Shaping a nanobody against a RimI-like acetylase

How do you grip a site where greasy and aromatic side chains sit among polar and charged ones? Covering the first kind pays, but burying the second without a partner costs energy. The target is a ribosomal protein S18 acetylase RimI-like enzyme from Actinomycetes, and the site spans helices, strands and loops.

Target sequence: METTPAAAPPLRLVPMTDEEYAPRRAAMIEAHAQGVAAAGGLPVDETRQASERQSDELLPQGVQTPDMLLFLGMVAEQSVGWLWIGLPRTPDRPEMAWIYYVAVDPGHRAKGYGRALLLAAERELTRRGVPRLGLNVYGHNTVAIGLYQSLGFEVTAQQMAKPLPEA

Starting nanobody: DVQLQESGGGSVQAGGSLTLSCTASGLSLSLQPMGWYRQAPGKERELIATIMGRRVINYKDSVQGRFIITRDNTGDNTKSTVTLQMNRLKPEDTAVYYCNTRGLWGPRQTWGQGTRVTVSS

Every structure here is a model, and every binding verdict comes from a computed assessment of the interface, with nothing measured. Numbering runs sequentially along each chain, without an antibody scheme. Mutations are always in the nanobody, and each variant is built on and compared with the working design, the best one so far.

1. W105N. Trp105, in CDR3, lies in a target pocket lined by Met28, His32, Ser51, Gln54, Ser55, Leu58, Trp84 and Tyr100, and hydrogen-bonds to the Ser51 backbone. Introducing asparagine is predicted to lower binding sharply. No reliable complex emerges, probably because a small amide cannot fill the space of an indole.

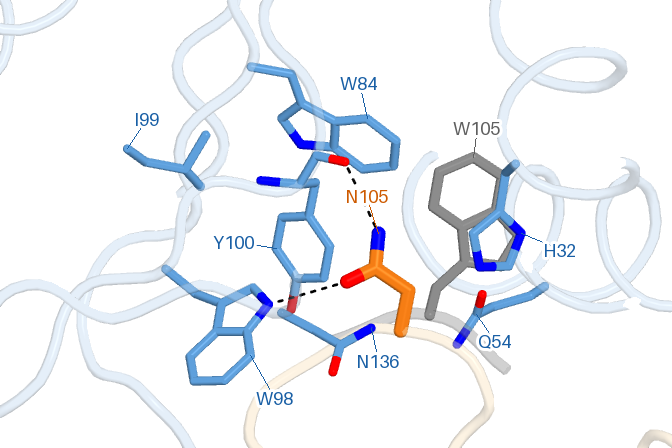
W105N near target His32, Gln54, Trp84 and Tyr100, with the old side chain gray, the new one orange and target residues blue. These views use one predicted model apiece and draw its polar contacts as dashes; only those that persist from model to model count as bonds in the text.

2. G53P+L104I+P107V. Gly53 in CDR2 grazes target Gly40 and Leu42. In CDR3, Leu104 rests on target Ala50 and Gln54 and makes backbone hydrogen bonds to His32 and Gln54, while Pro107 meets Trp98 and Arg93. At a quick pass, the trio seems to hurt predicted binding. Pro53 reaches Leu42 and Ile104 keeps the backbone bonds, but Val107 loses the Arg93 bond, and binder Met52 and Val56 leave Gly40. Either loss could contribute.

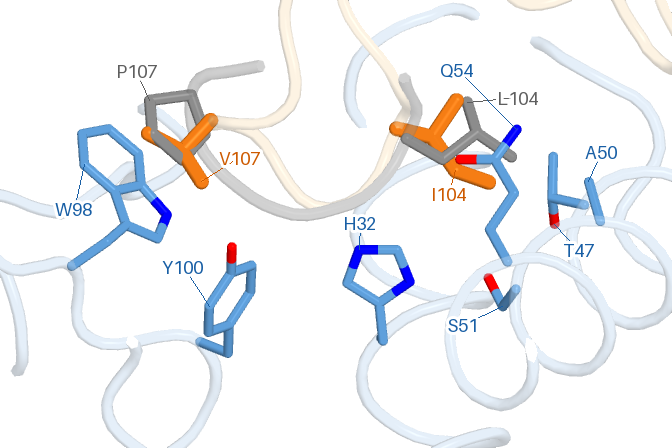
L104I and P107V with target His32, Ala50, Ser51, Trp98 and Tyr100.

3. R102Q+L104A+Q109V. Within CDR3, Arg102 has no steady partner, Leu104 holds target His32 and Gln54, and Gln109 brushes target Arg93. If these mutations are made, the nanobody is expected to bind worse. The pose moves, and Ala104 bonds through its backbone to target Trp98 instead. Losing the original anchorage is a plausible cause, though the mutations cannot be separated.

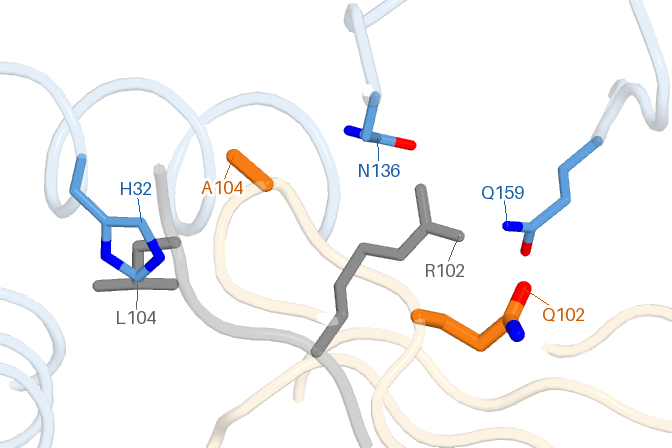
L104A and R102Q near target His32, Asn136 and Gln159, with the old binder laid onto the new pose.

4. M52H+L104F+W105Q. Met52 in CDR2 covers target Val36, Ala39 and Gly40, while Leu104 and Trp105 sit at the pocket. Introducing this set lowers predicted binding drastically. The model finds no dependable pose. Another amide at 105 may be enough to explain that, so we learn little about the other two mutations.

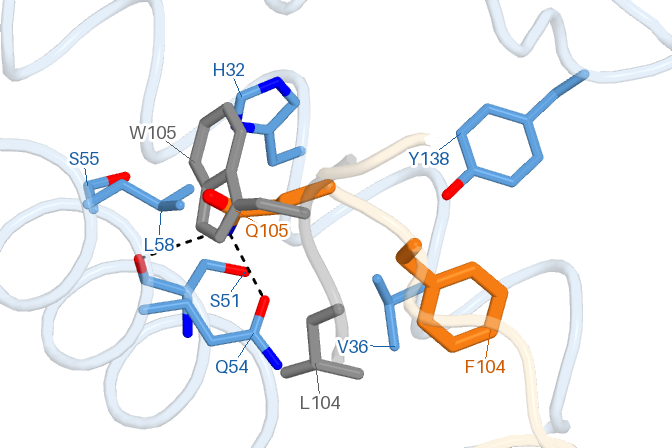
W105Q and L104F among target His32, Val36, Gln54 and Leu58.

5. Q32G. Gln32 in CDR1 hydrogen-bonds to target Gln54. On a first look, removing its side chain seems neutral for predicted binding. Gly32 has no steady contact, but binder Arg54 gains a salt bridge to target Glu46, and Trp105 switches its hydrogen bond to the target's Tyr100 backbone. The lost bond appears dispensable or compensated. The starting sequence remains the working design.

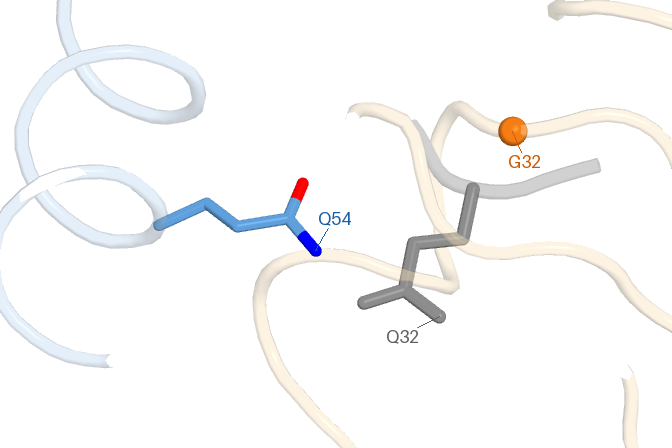
Q32G beside target Gln54.

6. G106R. Gly106 in CDR3 only skims target Trp98 and Tyr100. With arginine here, the nanobody is predicted to bind worse. Arg106 does lie against both rings, often a favorable arrangement, but the pose shifts and binder Met52 loses target Gly40. Making room for the side chain probably costs more than it earns.

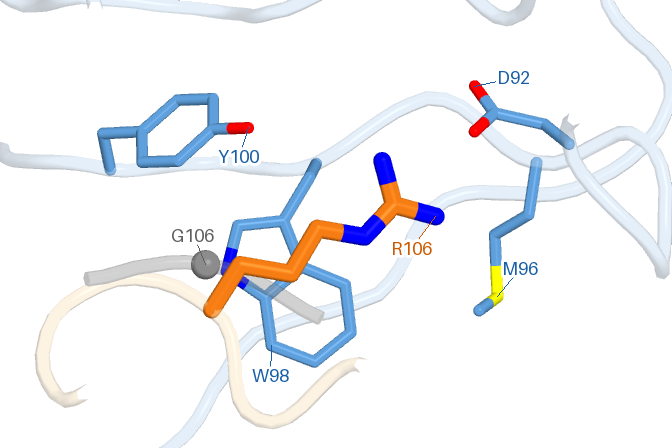
G106R with target Asp92, Met96, Trp98 and Tyr100.

7. W105L. The pocket-filling tryptophan, which reaches target Met28 and Trp84, gives way to an aliphatic residue. Introducing leucine lowers modelled binding. Leu105 still meets target His32, Gln54, Ser55, Leu58 and Tyr100, but misses Met28, Ser51 and Trp84, and binder Leu104 loses its bond to His32. Hydrophobicity seems to preserve a pose where asparagine cannot, while a full fit takes something larger.

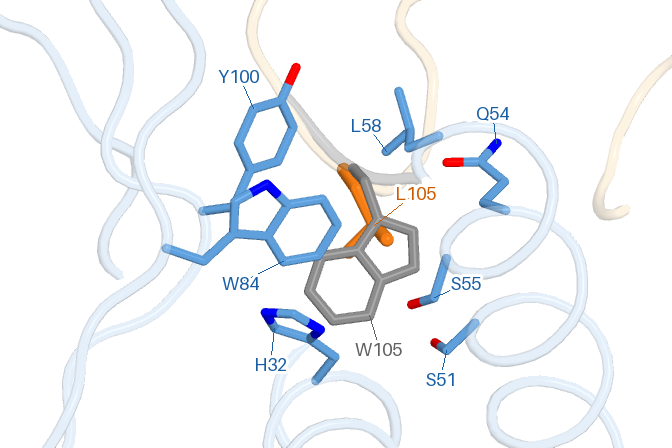
W105L among target His32, Leu58, Trp84 and Tyr100.

8. G53D. Binder Gly53 sits at the edge of contact with target Gly40 and Leu42. The quick read is that aspartate hurts predicted binding. Asp53 presses on Leu42, and binder Val56 comes off Gly40, as it does in the variant carrying Pro53. A side chain here may prop CDR2 away from the target, and a carboxylate is a poor match for leucine.

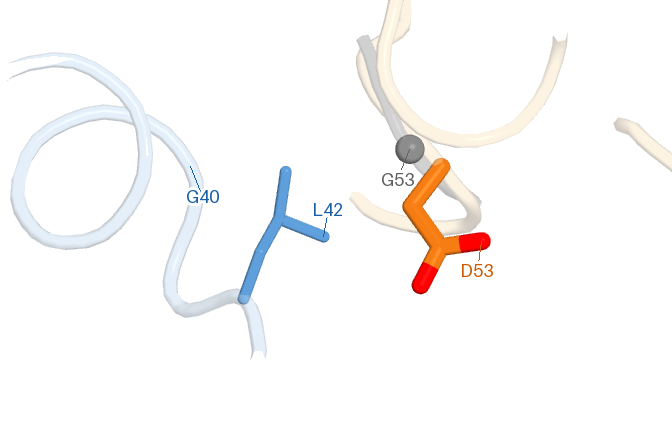
G53D next to target Gly40 and Leu42.

9. R55K+G103E+P107V. Arg55 in CDR2 has no lasting contact, Gly103 in CDR3 brushes target Gln54, and Pro107 touches target Trp98 and Arg93. If all three are replaced, predicted binding is far worse. No trustworthy pose remains to inspect. Glutamate might crowd CDR3 or restrict its backbone, but that is a guess.

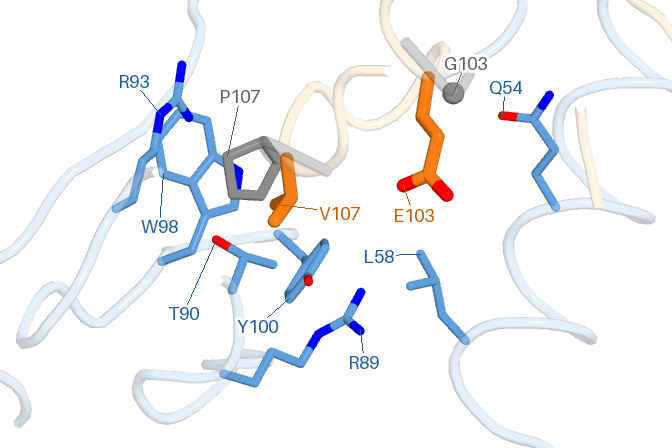
P107V and G103E near target Gln54, Arg93, Trp98 and Tyr100.

10. L27H+M52F+L104T. Leu27 in CDR1 leans on target Arg53, Met52 covers target Val36, Ala39 and Gly40, and Leu104 lies against target Ala50 and Gln54. Introducing these mutations is predicted to raise binding. Phe52 extends the coverage to Leu42. Thr104 keeps the His32 backbone bond, touches Val36 and hydrogen-bonds to Gln54, while His27 has no steady partner. Trp105 adds target Ile29 and bonds to the Tyr100 backbone instead of Ser51. A flat ring on a nonpolar patch and a hydroxyl near an amide both make sense, but neither is tested alone. This becomes the working design.

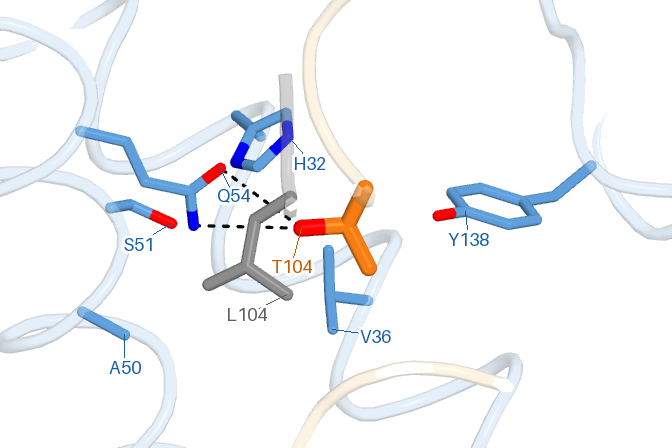
L104T with target His32, Val36, Ala50 and Gln54.

11. T50V. Binder Thr50, at CDR2, rests against target Gln159. At first pass, valine seems to leave predicted binding unchanged. It has nearly the same shape and keeps the contact, suggesting that the hydroxyl matters little. Binder Arg55 gains hydrogen bonds to the target backbone at Ala38 and Ala39, without net benefit. Threonine stays.

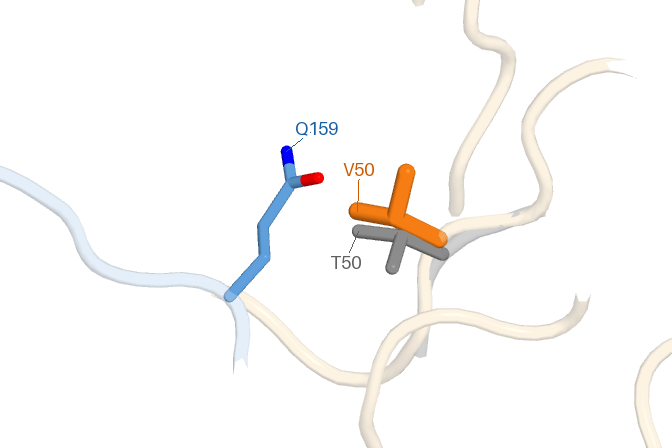
T50V against target Gln159.

12. L31H+T50I+W105V. Leu31 in CDR1 contacts target Leu42 and Glu46, Thr50 meets target Gln159, and Trp105 fills the pocket. If these mutations are made, the nanobody is expected to bind much worse. The model cannot place it with confidence. Valine is the chief suspect, being smaller than the leucine that already falls short at 105.

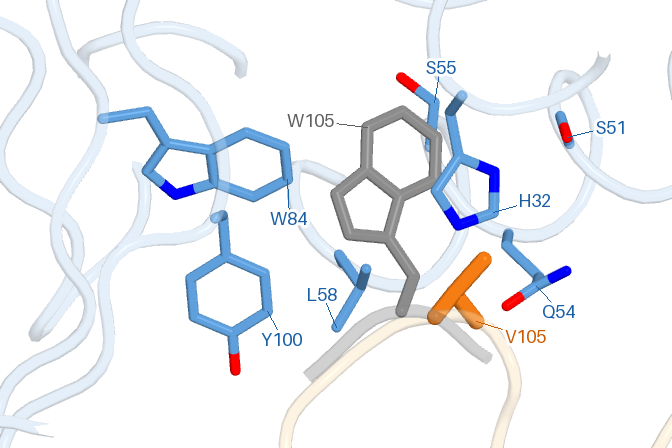
W105V near target His32, Leu58, Trp84 and Tyr100, with the variant laid onto the earlier pose.

13. F52A+V56S+R102Y. Phe52 spans target Val36, Ala39, Gly40 and Leu42, Val56 joins it on Gly40, and Arg102 grazes target Asn136. Introducing this combination lowers predicted binding steeply. No convincing complex forms in the model. Stripping nonpolar surface from CDR2 is a likely reason, though Tyr102 may also contribute.

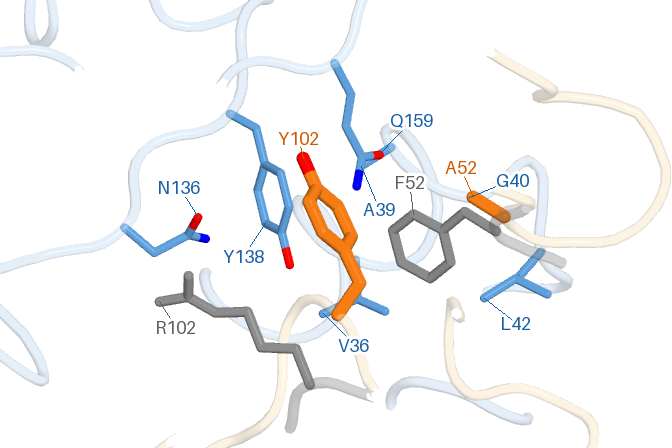
F52A and R102Y near target Val36, Gly40, Leu42 and Asn136, with the variant laid onto the earlier pose.

14. F52M+R102S+G106D. Phe52 covers the target patch from Val36 to Leu42, while Arg102 skims target Asn136 and Gly106 skims Trp98 and Tyr100. A quick pass says the set badly hurts predicted binding. The pose shifts, Met52 retains only Leu42, and Asp106 lies against Trp98. Methionine covers the patch in the starting design, so the trouble may come from position 106, where arginine also moves the pose.

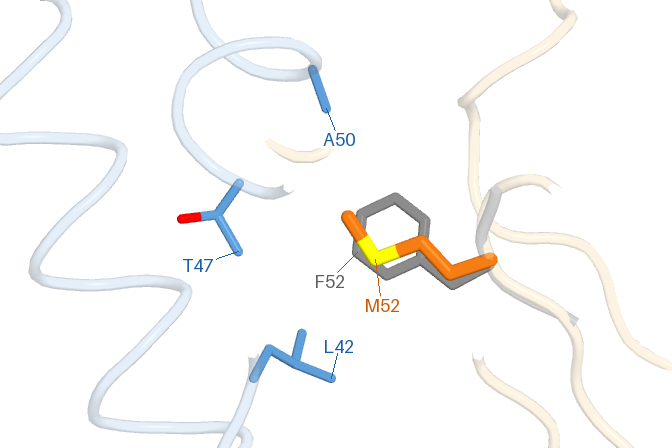
F52M with target Leu42, Thr47 and Ala50, with the old binder laid onto the new pose.

15. S28Y. Ser28 in CDR1 hydrogen-bonds to target Arg53. If tyrosine replaces it, the nanobody is predicted to bind better. Tyr28 spreads over target Gln49, Ala50 and Arg53, and binder Thr50 gains a hydrogen bond to target Gln159. The ring probably covers enough helix surface to outweigh serine's lost bond. The working design now carries Tyr28.

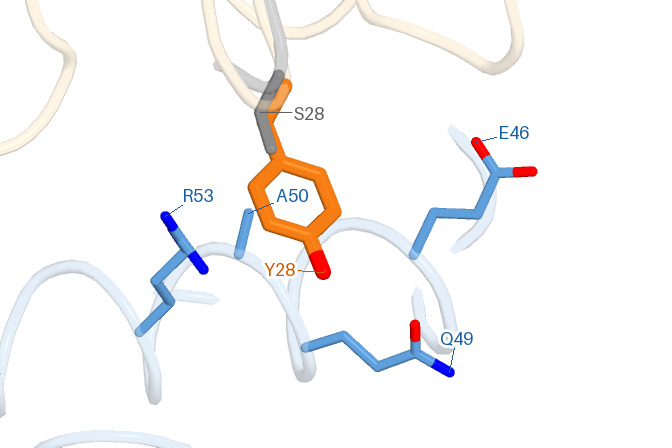
S28Y with target Glu46, Gln49, Ala50 and Arg53.

16. Y28S+F52Y+G53L. Tyr28 lies on the target's Arg53 helix, Phe52 covers the Val36 patch, and Gly53 brushes target Gly40 and Leu42. Introducing these mutations greatly lowers computed binding. In a shifted pose, Ser28 bonds to target Glu57, Tyr52 misses Ala39 and Gly40, and Leu53 meets Glu46. Binder His27 loses Arg53, which it contacts in the working design. Undoing Tyr28 and crowding position 53 probably both cost, leaving Tyr52's role uncertain.

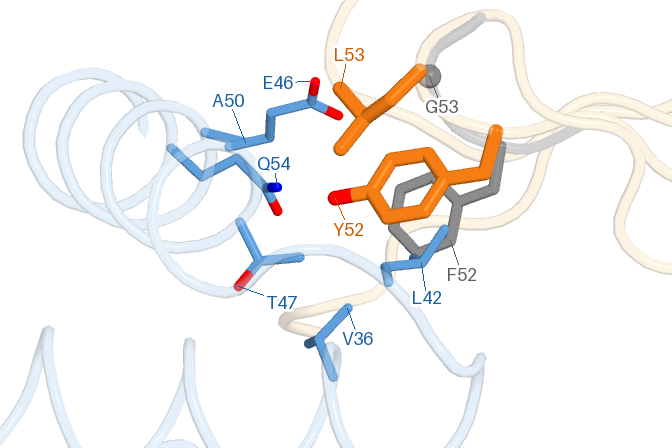
F52Y and G53L near target Val36, Leu42 and Glu46, with the old binder laid onto the new pose.

17. L29V. Leu29 in CDR1 makes no steady contact with the target. On a quick look, valine seems to help predicted binding. Val29 has no partner either, but neighboring Tyr28 gains a hydrogen bond to target Gln49, while Thr50 loses its bond to Gln159. The contacts do not clearly explain the gain, though valine may reposition the loop. The mutation is kept.

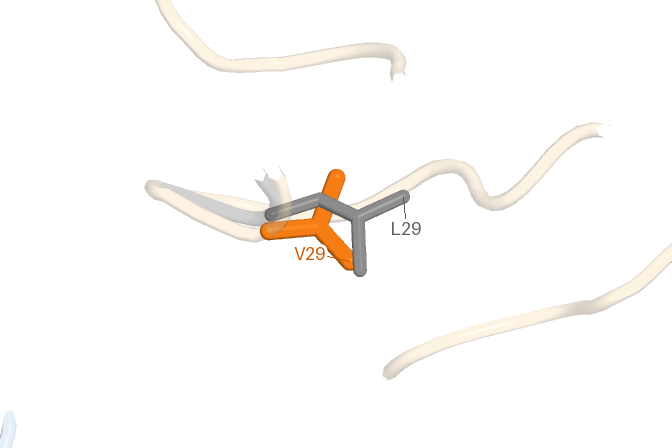
L29V, with no target residue close enough to draw.

The best design overall is variant 17, which carries L27H+S28Y+L29V+M52F+L104T. Its interface is modelled with confidence, and its predicted binding is far better than the starting nanobody's.

Final sequence: DVQLQESGGGSVQAGGSLTLSCTASGHYVSLQPMGWYRQAPGKERELIATIFGRRVINYKDSVQGRFIITRDNTGDNTKSTVTLQMNRLKPEDTAVYYCNTRGTWGPRQTWGQGTRVTVSS

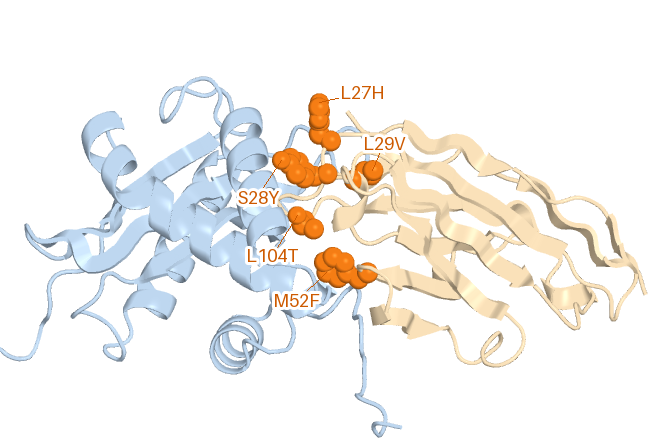
The final complex, with the target pale blue, the nanobody pale orange and side chains that differ from the start as orange spheres.

So what does this target want? Above all, the predictions favor tryptophan at binder position 105, filling the pocket around target His32, Leu58, Trp84 and Tyr100. Beside it, Thr104 supplies hydrogen bonds to His32 and Gln54, and Pro107 rests on Trp98 and Tyr100. In CDR2, they favor nonpolar cover for target Val36, Ala39 and Gly40, provided by Phe52 with help from Val56. The evidence for Phe52, Thr104 and His27 applies only to the three together.

In CDR1, the models prefer Tyr28 along target Gln49, Ala50 and Arg53, with valine next door at 29. His27 also engages Arg53, and Leu31 covers Leu42, Glu46 and Thr47. Binder positions 32 and 50 each tolerate the one mutation tested there alone.

The predictions argue against shrinking residue 105, stripping CDR2 of its nonpolar side chains, or replacing the binder's Gly53 and Gly106. Side chains at those two glycines can gain a local contact while costing contacts elsewhere, so judge each mutation by the whole interface.